Side-chain swaps in an antibody Fv designed against NAD kinase

The target is NAD kinase (nadK) from Syntrophomonas wolfei subsp. wolfei, the enzyme that phosphorylates NAD to make NADP.

Target sequence: MKIILVNNRFKENTEKKAQEIAGQLSALNVEVIIDNGLDEPYAGTVDFIMVLGGDGTMLRAARRYGQRAIPVLGVNMGTVGFLSNIEINELAEYLPLILREEYSLEARMMLEVAVFQQQSLLTRVFCLNELLLRSNSPRMLSFALEISGQKLEPYRGDGLIVSTTTGSTAYSLSAGGPIADPQLDAFIVTPVASHIINKRPLVVSPEREISLHLLEEREAIIGIDGQIKMDFGAENRVLIKRAPHPLLMVNLKAKPFFTSIDRSLQRQ

Starting Fv: VH: QVQLVQSGAEVKKPGSSVKVSCKASGGTFSHYAIHWVRQAPGQGLEWMGVIIPILGTADYNQRFKGRVTITADESTSTAYMELSSLRSEDTAVYYCARGHTWKTSHGYFDYWGQGTLVTVSS VL: DIVMTQTPLSLSVTPGQPASISCRSSQSLLHSIGFNYLHWYLQKPGQSPQLLIYLGSNRASGVPDRFSGSGSGTDFTLKISRVEAEDVGVYYCMQALQTPLTFGQGTKLEIK

Backbone model:
């Protein structure tokens, strides 16, 4: 059995704890790969991923490994978020269940984001929370949104968020989007500071394709999960689809989403 | 309480097909593998295949050579097993069972349906 | 395919006496982390199979402690320390190391 431990190297207690856990697993004849973000993602076959940290560390793990159909467990290291399942001090209790594979999985939809220059694919990335299109200057953007080939009236404002239901509690929420049940598959399309009164947030079928491009030359940025930035100009377009595979989140301990919303949002 | 309830007994002619349903309740349907096992009269247990609803994938015992199709409908928490080109040798009780895990292997079957008798006669 | 062989195929036991059923696989069922992917089921007359033992030696919920599983690799044993009337039925071992999952032929336990 081979496990990846994902941590954030800038949090001293997570690095130390990752080494400690790796030692415990090695004593049980489990091969351990530590991913602290410095190296390329591990490319070999693995059976399980354990994320030590908060939602940001989980977002990185999802982008790196989410398309590989590997179970991913979020282990909270002190900051309450939406993506952890157990606390670090409970790990010893749950480790026998992990090794016996006595846990359930919850599927979380991911986005596939393809950025083009004219007809050429520049990059393809996956994300768990959202894609943000925003202005990189004091000037507003004028941009086109297409949903499965259906052109909406042009947008004018600071930008647009296309999020998953998991991402509904992230930037989309701050921009006025609804909180969505993460068990649903959907796109949530949320305008950012729109100057067009009728541009409300849209909830869109996961079977749709979403396309964005600028209608005039402006400096813009594509943001991915609030952690990756790419320049975006008038010769670019982005295509957004449901990713081929969901993130497979491990469920060892019941975590009621609706009863925990206020606590989780207050601490962010 | 997890429960698996199967469709009722069927009598079929050779060359036809049968579709047996398995409705799960008392748990999260998509989180676990659903296996199909048959038992001919007076005989042992034979594994037919499995569906993993969360992945949308199935795996089959090659002994049935594409005659078996296993599907799942998450909206109704129901798995289906369809066996085509029926022969008299297919007369058996057909069981669904829940694996403790989402994988096609490693699973132990902690919950079983009541069984569905399929009789194939001319 | 992994072939599972049970012995004996039939067993007649006086109530209160022990019973032992052997299960052999054509290849090792031991995983590198120390688990044997071998499970035991009881099918009582007229009923669906029910889980008795999982991963070679763990009793399922509600299974009396007179049932025990042992063995590793290719050779496994199910023991009943004191047979009771309710233990009548057919016992099956199953390997779950790899697909296709395969069962032993079954061992019919009867009371003398």
């Amino acid at each position: 059995m081979k496990i990846i431990l994902v941590n954030n190297r800038f949090k001293e207690n997570t690095e130390k704890k990752a080494q400690e856990i790796a030692g415990q697993l090695s004593a049980l004849n489990v091969e351990v790969i530590i991913d602290n973000g410095l190296d390329e993602p591990y490319a070999g076959t693995v059976d399980f991923i354990m994320v030590l940290g908060g939602d940001g560390t989980m977002l990185r793990a999802a982008r790196r490994y989410g398309q590989r159909a590997i179970p991913v467990l979020g282990v909270n290291m002190g900051t309450v978020g939406f993506l952890s399942n157990i606390e670090i001090n409970e790990l010893a209790e749950y480790l026998p269940l992990i090794l016996r594979e006595e846990y359930s999985l919850e599927a979380r939809m991911m986005l596939e984001v393809a950025v083009f220059q004219q007809q050429s694919l520049l990059t393809r990335v996956f994300c768990l929370n959202e894609l943000l299109l925003r202005s990189n200057s004091p000037r507003m953007l004028s941009f086109a949104l297409e949903i499965s080939g259906q052109k909406l009236e042009p947008y004018r404002g600071d930008g647009l968020i296309v999020s998953t239901t998991t991402g509904s509690t992230a930037y989309s929420l701050s921009a006025g989007g609804p909180i969505a049940d993460p068990q649903l598959d959907a796109f949530i399309v949320t305008p950012v500071a729109s100057h067009i009164i009728n541009k409300r947030p849209l909830v869109v079928s996961p079977e749709r394709e979403i396309s964005l491009h600028l209608l005039e030359e402006r400096e813009a940025i594509i943001g991915i999960d609030g952690q990756i930035k790419m320049d975006f100009g008038a010769e670019n377009r982005v295509l957004i689809k449901r990713a081929p595979h969901p993130l497979l989140m491990v469920n060892l301990k019941a975590k009621p989403f609706f009863t925990s919303i206020d606590r989780s949002l207050q601490r962010q | 309480q997890v429960q698996l309830v199967q469709s009722g007994a069927e009598v079929k002619k050779p060359g036809s097909s049968v579709k047996v349903s398995c409705k799960a309740s008392g748990g999260t349907f998509s989180h676990y593998a659903i296996h199909w096992v048959r038992q001919a009269p007076g005989q042992g247990l034979e594994w037919m295949g499995v569906i993993i609803p969360i992945l949308g994938t199935a795996d089959y015992n090659q002994r049935f050579k594409g005659r078996v199709t296993i599907t799942a409908d998450e909206s109704t928490s129901t798995a289906y097993m369809e066996l085509s080109s029926l022969r008299s040798e297919d007369t058996a009780v057909y069981y669904c069972a829940r694996g403790h895990t989402w994988k096609t292997s490693h699973g132990y079957f902690d919950y079983w349906g009541q069984g569905t008798l399929v009789t194939v006669s001319s | 395919d992994i072939v599972m062989t049970q012995t004996p195929l039939s067993l007649s036991v006086t109530p209160g006496q022990p019973a032992s059923i052997s299960c052999r696989s054509s290849q090792s069922l031991l995983h590198s982390i120390g688990f044997n992917y071998l499970h035991w089921y009881l099918q009582k007359p007229g009923q669906s199979p029910q889980l008795l033992i999982y991963l070679g030696s763990n009793r399922a919920s509600g299974v009396p402690d007179r049932f025990s599983g042992s063995g590793s690799g290719t050779d496994f044993t199910l023991k009943i320390s004191r047979v009771e009337a309710e233990d009548v039925g057919v016992y099956y071992c199953m390997q779950a190391l790899q697909t296709p999952l395969t069962f032993g032929q079954g061992t019919k336990l009867e009371i003398k």

The site centers on target residues L99 to A107, where the charged run R100, E101 and E102 leads into a strand, with M1, N29, P71 and L248 nearby. Binder residues carry H: for the heavy chain or L: for the light chain, and target residues have no prefix. Numbering is sequential along each chain. All structures and effects on binding are computed and have not been tested experimentally.

Round 1 pairs H:H31S with L:H39Y, and the variant is predicted to perform worse than the starting design. H:H31 originally hydrogen-bonds to S104 and the L105 backbone, while L:H39 has no stable target contact. The variant cannot be placed reliably, so the cause is unclear.

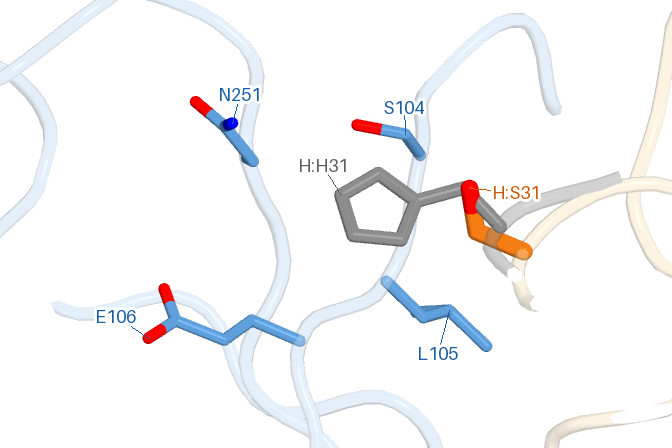
H:H31S beside S104, L105 and E106, with the old side chain gray, the new one orange and target residues blue. These views use one predicted model apiece and draw its polar contacts as dashes; the text goes by what most predictions agree on, which may be fewer bonds.

After H:H100D and H:W102Y in round 2, the binder is expected to hold the target far more loosely. H:H100 had bonded to the R100 backbone and rested against E102, while H:W102 covered P71, Y103 and L105. The new pose is uncertain, but aspartate may be repelled by E102, and tyrosine offers less nonpolar surface than tryptophan.

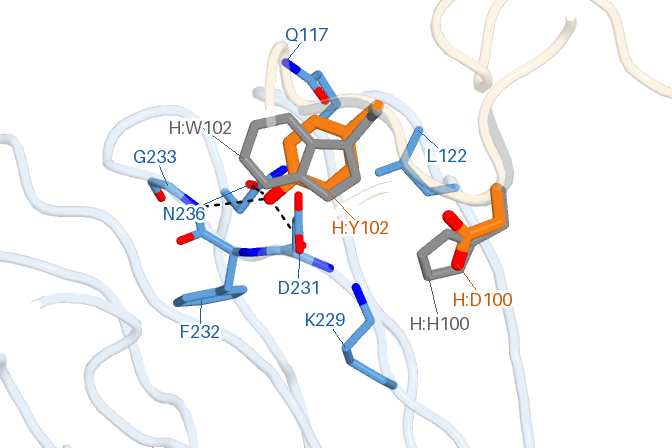
H:W102Y and H:H100D, with the old binder laid onto the new pose, near Q117, K229, D231 and F232.

In round 3, H:I54F with H:H100W sharply lowers predicted affinity. H:I54 had lain along L105, E106 and A107, and H:H100 against E102. No dependable pose emerges, though either larger ring could crowd these close contacts.

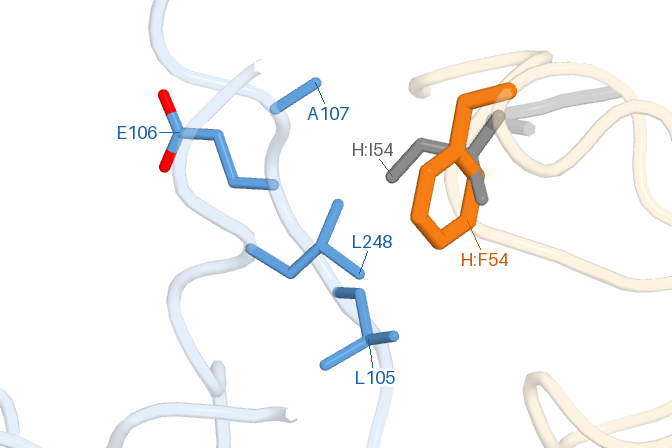
H:I54F beside L105, E106, A107 and L248.

Round 4, H:H31S with H:H35S, probably improves modeled binding slightly. H:S31 still sits against S104 and L105, without histidine's hydrogen bonds, and heavy position 35 stays off the target. Both swaps enter the current lead. Since H:H31S also appears in round 1, the accompanying swap seems to matter.

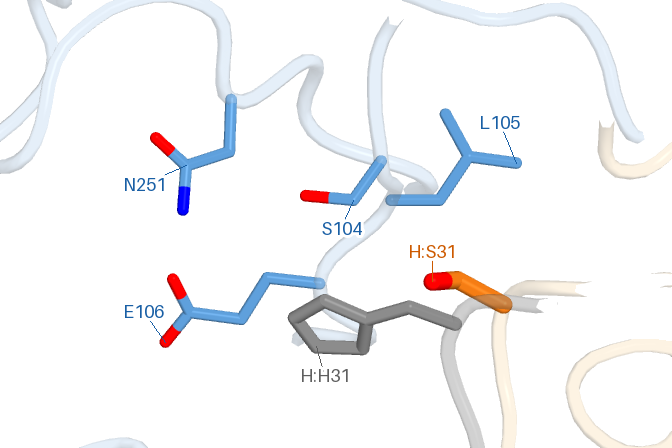
H:H31S beside S104, L105, E106 and N251.

Round 5 examines H:S35H with H:T57Y, which leaves predicted binding about level. Neither position engages the target. Elsewhere, H:S31 gains a hydrogen bond to the L105 backbone and H:K103 a salt bridge to D47, without net benefit, so the current lead stands.

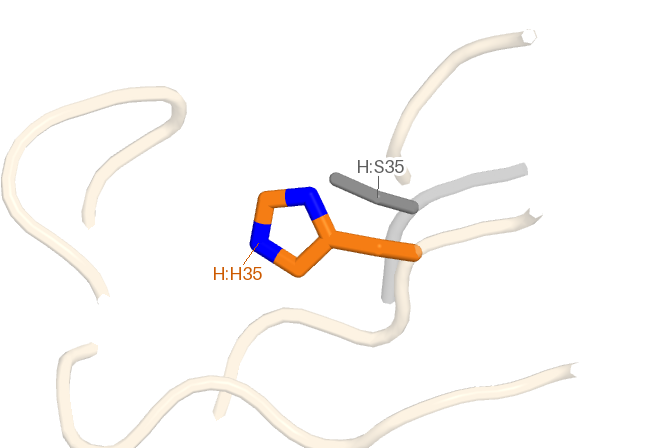
H:S35H, with no target residue close enough to draw.

Per the model, H:H100N with L:L55E in round 6 probably leaves recognition intact. H:N100 hydrogen-bonds to E102 in place of histidine's bond to the R100 backbone. L:E55 turns packing against R100 into a salt bridge but approaches the negative E102, so attraction and repulsion may cancel. Neither swap is kept.

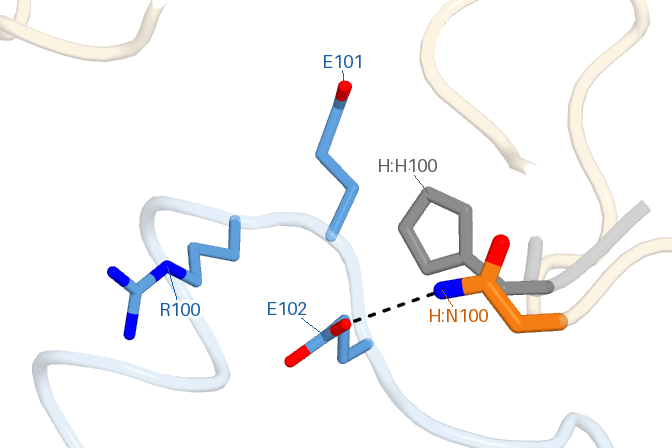
H:H100N beside R100, E101 and E102.

The round 7 variant, H:L55W with H:H106Y, is predicted to perform far worse than the current lead. H:L55 had contacted L248, and H:H106 had hydrogen-bonded to E101. Both replacements are bulkier and may fit poorly, but without a trustworthy pose neither can be singled out.

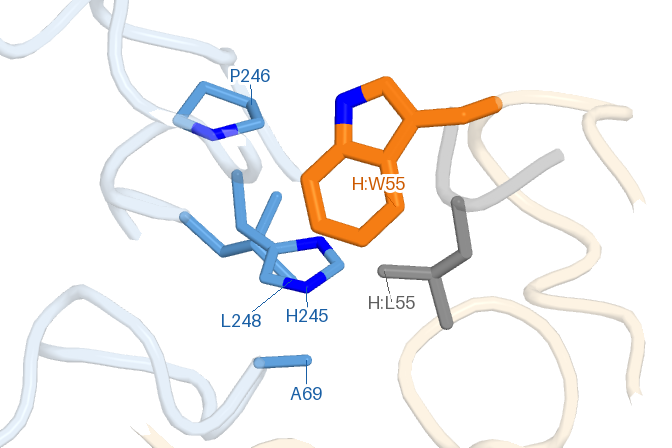
H:L55W near A69, H245, P246 and L248.

After H:S35H and L:F35Y in round 8, the binder is expected to hold on slightly more tightly. L:Y35 lies against L99 and R100 as phenylalanine did, and the restored H:H35 makes no lasting contact, so the contacts do not explain the gain. The current lead now differs from the start by H:H31S and L:F35Y.

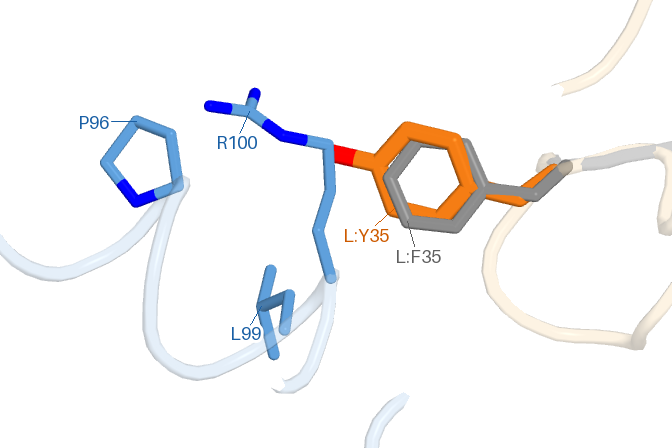
L:F35Y beside P96, L99 and R100.

In round 9, H:L55M with L:Y35F keeps predicted affinity about the same. Methionine, another flexible nonpolar residue, preserves the L248 contact, and phenylalanine stays on L99 and R100. A new H:K103 salt bridge to D47 may offset packing lost at S104, E106 and M1. The current lead is unchanged.

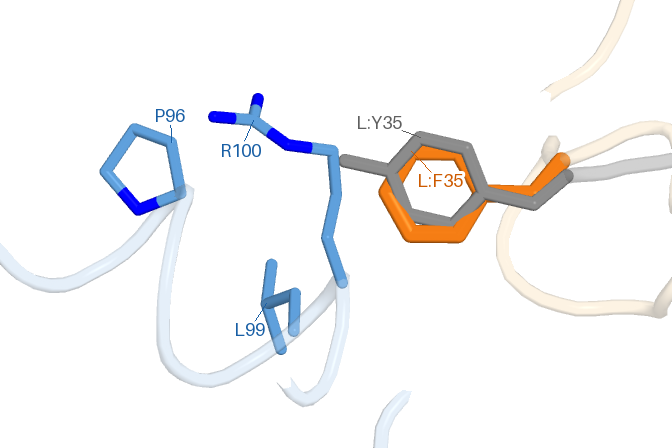
L:Y35F beside P96, L99 and R100.

Round 10, H:S31N with L:Y35F, probably impairs modeled binding. Both positions retain their packing, and H:N31 adds a hydrogen bond to the L105 backbone. Elsewhere H:H106 settles against E101, while L:H31 leaves M1. These mixed changes do not clearly explain the decline.

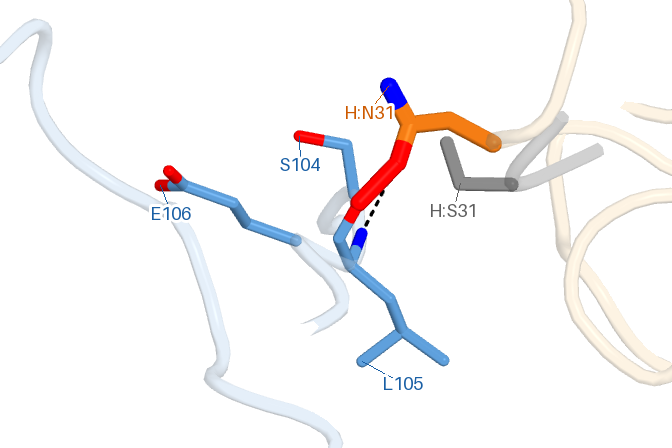
H:S31N beside S104, L105 and E106.

Round 11 examines H:S31H with H:L55V, which weakens predicted binding. Histidine bonds to the L105 backbone and shifts its packing from S104 toward E106. The shorter valine touches A69 instead of L248, and H:I54 loses E106. Lost nonpolar contact may outweigh the gains, which include an H:K103 salt bridge to D47.

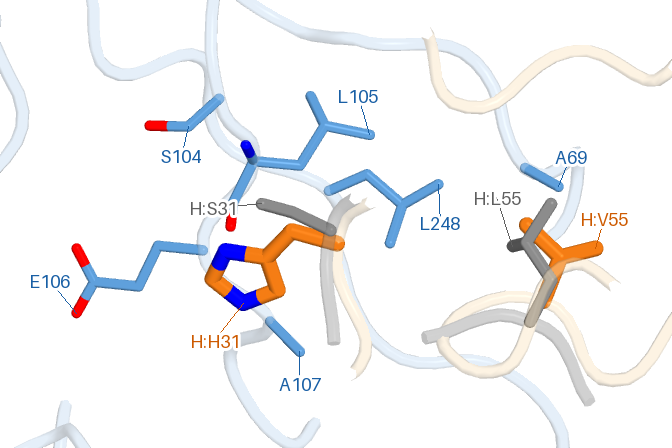
H:S31H and H:L55V among A69, S104, L105, E106 and L248.

Per the model, H:G99S with L:Y35F in round 12 probably enhances recognition slightly. L:F35 keeps the contacts with L99 and R100, and heavy position 99 has no stable target contact in either form. Serine might restrain the CDR-H3 loop more than glycine does, though the contacts offer no explanation. Both swaps pass into the current lead.

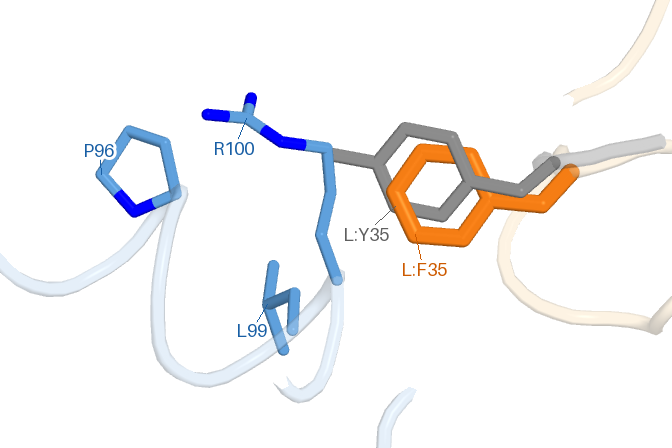
L:Y35F near P96, L99 and R100.

The round 13 variant, H:S30K with L:F35L, is predicted to perform far better and becomes the current lead. H:K30 grazes A107, where serine made no stable contact. L:L35 keeps R100 but gives up L99, and H:H106 gains packing against E101. Lysine may complement this acidic region, and the smaller leucine may let the loops settle, but their contributions cannot be separated.

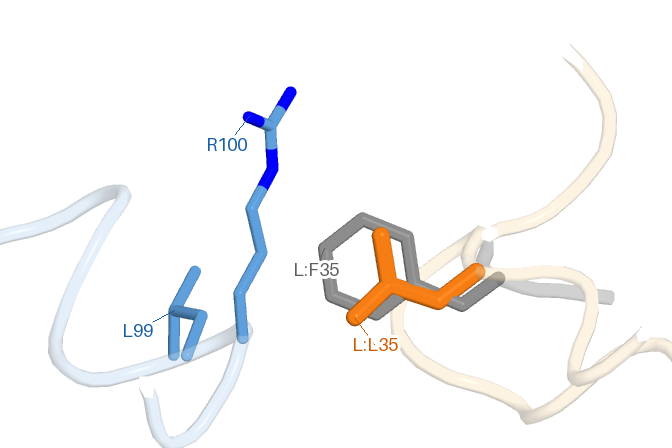
L:F35L beside L99 and R100.

After H:T57R and H:S105T in round 14, the binder is expected to hold on about as tightly as the current lead. Neither position engages the target before or after, which fits the neutral result, and neither swap is kept.

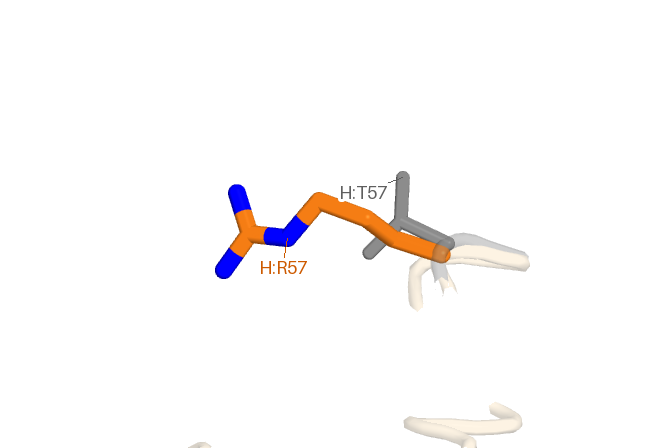
H:T57R, with no target residue close enough to draw.

In round 15, L:S32D alone slightly lowers predicted affinity. The hydrogen bond to N29 survives, since it uses the binder's backbone. L:H31 loses M1 while L:I33 gains L99, suggesting a small, unhelpful shift of the loop.

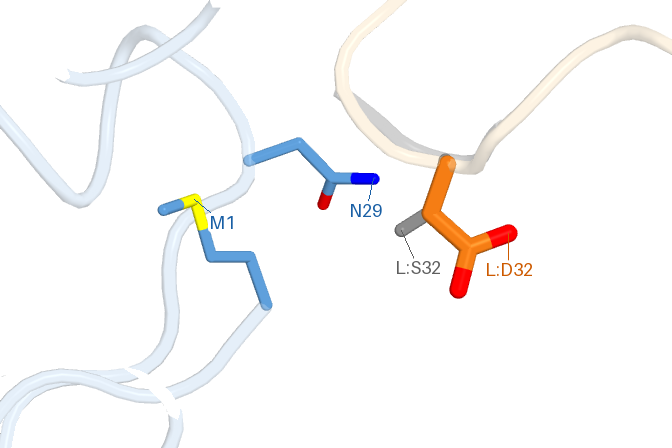
L:S32D beside M1 and N29.

Round 16, H:Y32N with L:Y37R, probably impairs modeled binding. H:N32 loses tyrosine's glancing contact with Y103 and S104. L:R37 replaces a light touch on L99 and E101 with a salt bridge to E101, and L:Y54 and L:N58 gain hydrogen bonds to R100. However, H:S31 loses the bond to the L105 backbone that it makes in the current lead. The new polar contacts may not repay that loss and the removal of two aromatic rings.

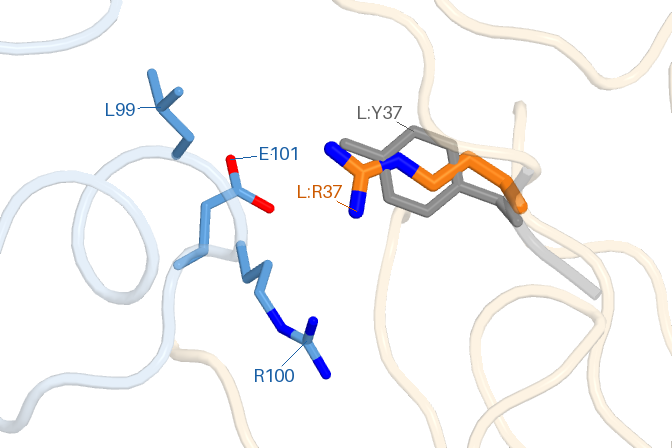
L:Y37R beside L99, R100 and E101.

Round 17 examines H:S105T with L:S32D, which hardly moves predicted binding. Heavy position 105 remains off the target, and L:D32 keeps the backbone bond to N29. The contacts do not reveal why this differs slightly from round 15, and the pair is not kept.

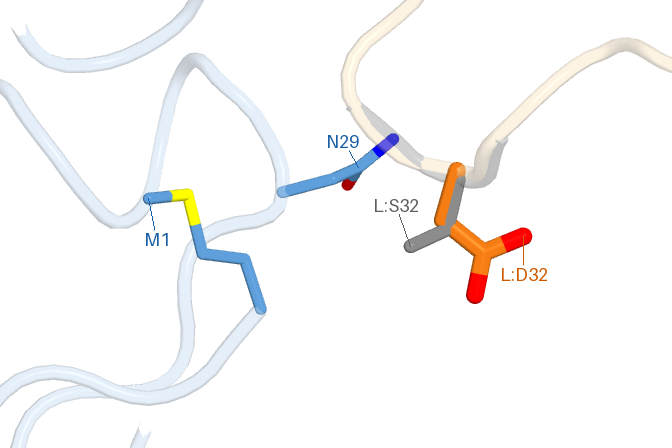
L:S32D near M1 and N29.

Per the model, L:H31R in round 18 probably leaves recognition intact. Histidine's packing against M1 gives way to faint contact with M1 and D47. Weak attraction to the aspartate may compensate for the looser fit, and the swap is not carried forward.

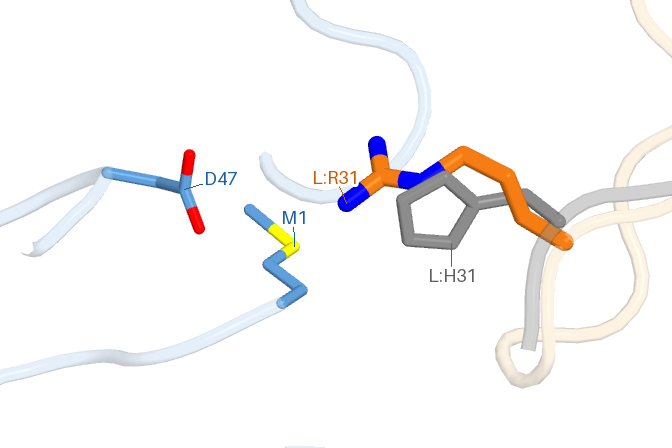
L:H31R beside M1 and D47.

The best design is the round 13 variant, which carries H:S30K, H:H31S, H:G99S and L:F35L. It is predicted to bind far better than the start, with a confidently modeled interface.

Final Fv: VH: QVQLVQSGAEVKKPGSSVKVSCKASGGTFKSYAIHWVRQAPGQGLEWMGVIIPILGTADYNQRFKGRVTITADESTSTAYMELSSLRSEDTAVYYCARSHTWKTSHGYFDYWGQGTLVTVSS VL: DIVMTQTPLSLSVTPGQPASISCRSSQSLLHSIGLNYLHWYLQKPGQSPQLLIYLGSNRASGVPDRFSGSGSGTDFTLKISRVEAEDVGVYYCMQALQTPLTFGQGTKLEIK

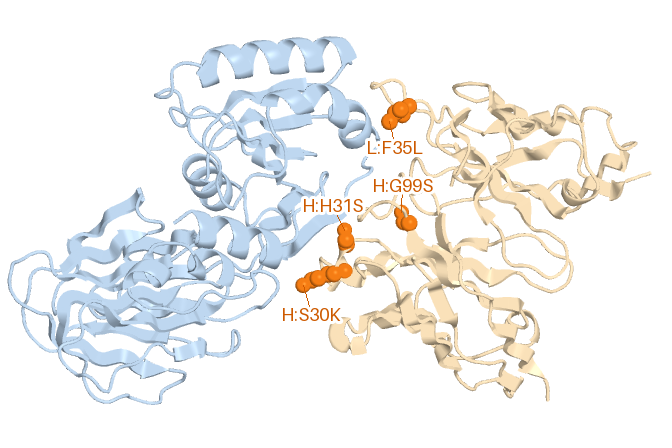
The final complex, with the target pale blue, the binder pale orange and side chains that differ from the start as orange spheres.

The predictions favor a binder that meets the target's charged run with polar CDR-H3 side chains: H:K103 and H:H106 at E101, H:Y108 at E102, and H:H100 at the R100 backbone, where asparagine also appears tolerated. The adjoining surface calls for nonpolar residues, with H:W102 on P71 and L105, H:I54 along the strand, and leucine or methionine at heavy position 55 against L248. In the light chain, L:H31 and L:I33 cover M1, the L:S32 backbone bonds to N29, and L:L35 and L:L55 rest against R100. The favored combination also has a small serine at heavy position 31, with H:K30 and H:S99 making little or no direct contact.

The predictions disfavor variants with aspartate at heavy position 100, larger rings at heavy positions 54, 55, 100 or 106, or smaller replacements for H:W102 and H:L55, although each of these comes from paired swaps. Extra salt bridges and hydrogen bonds do not reliably improve predicted binding, so they are a poor reason to give up existing packing.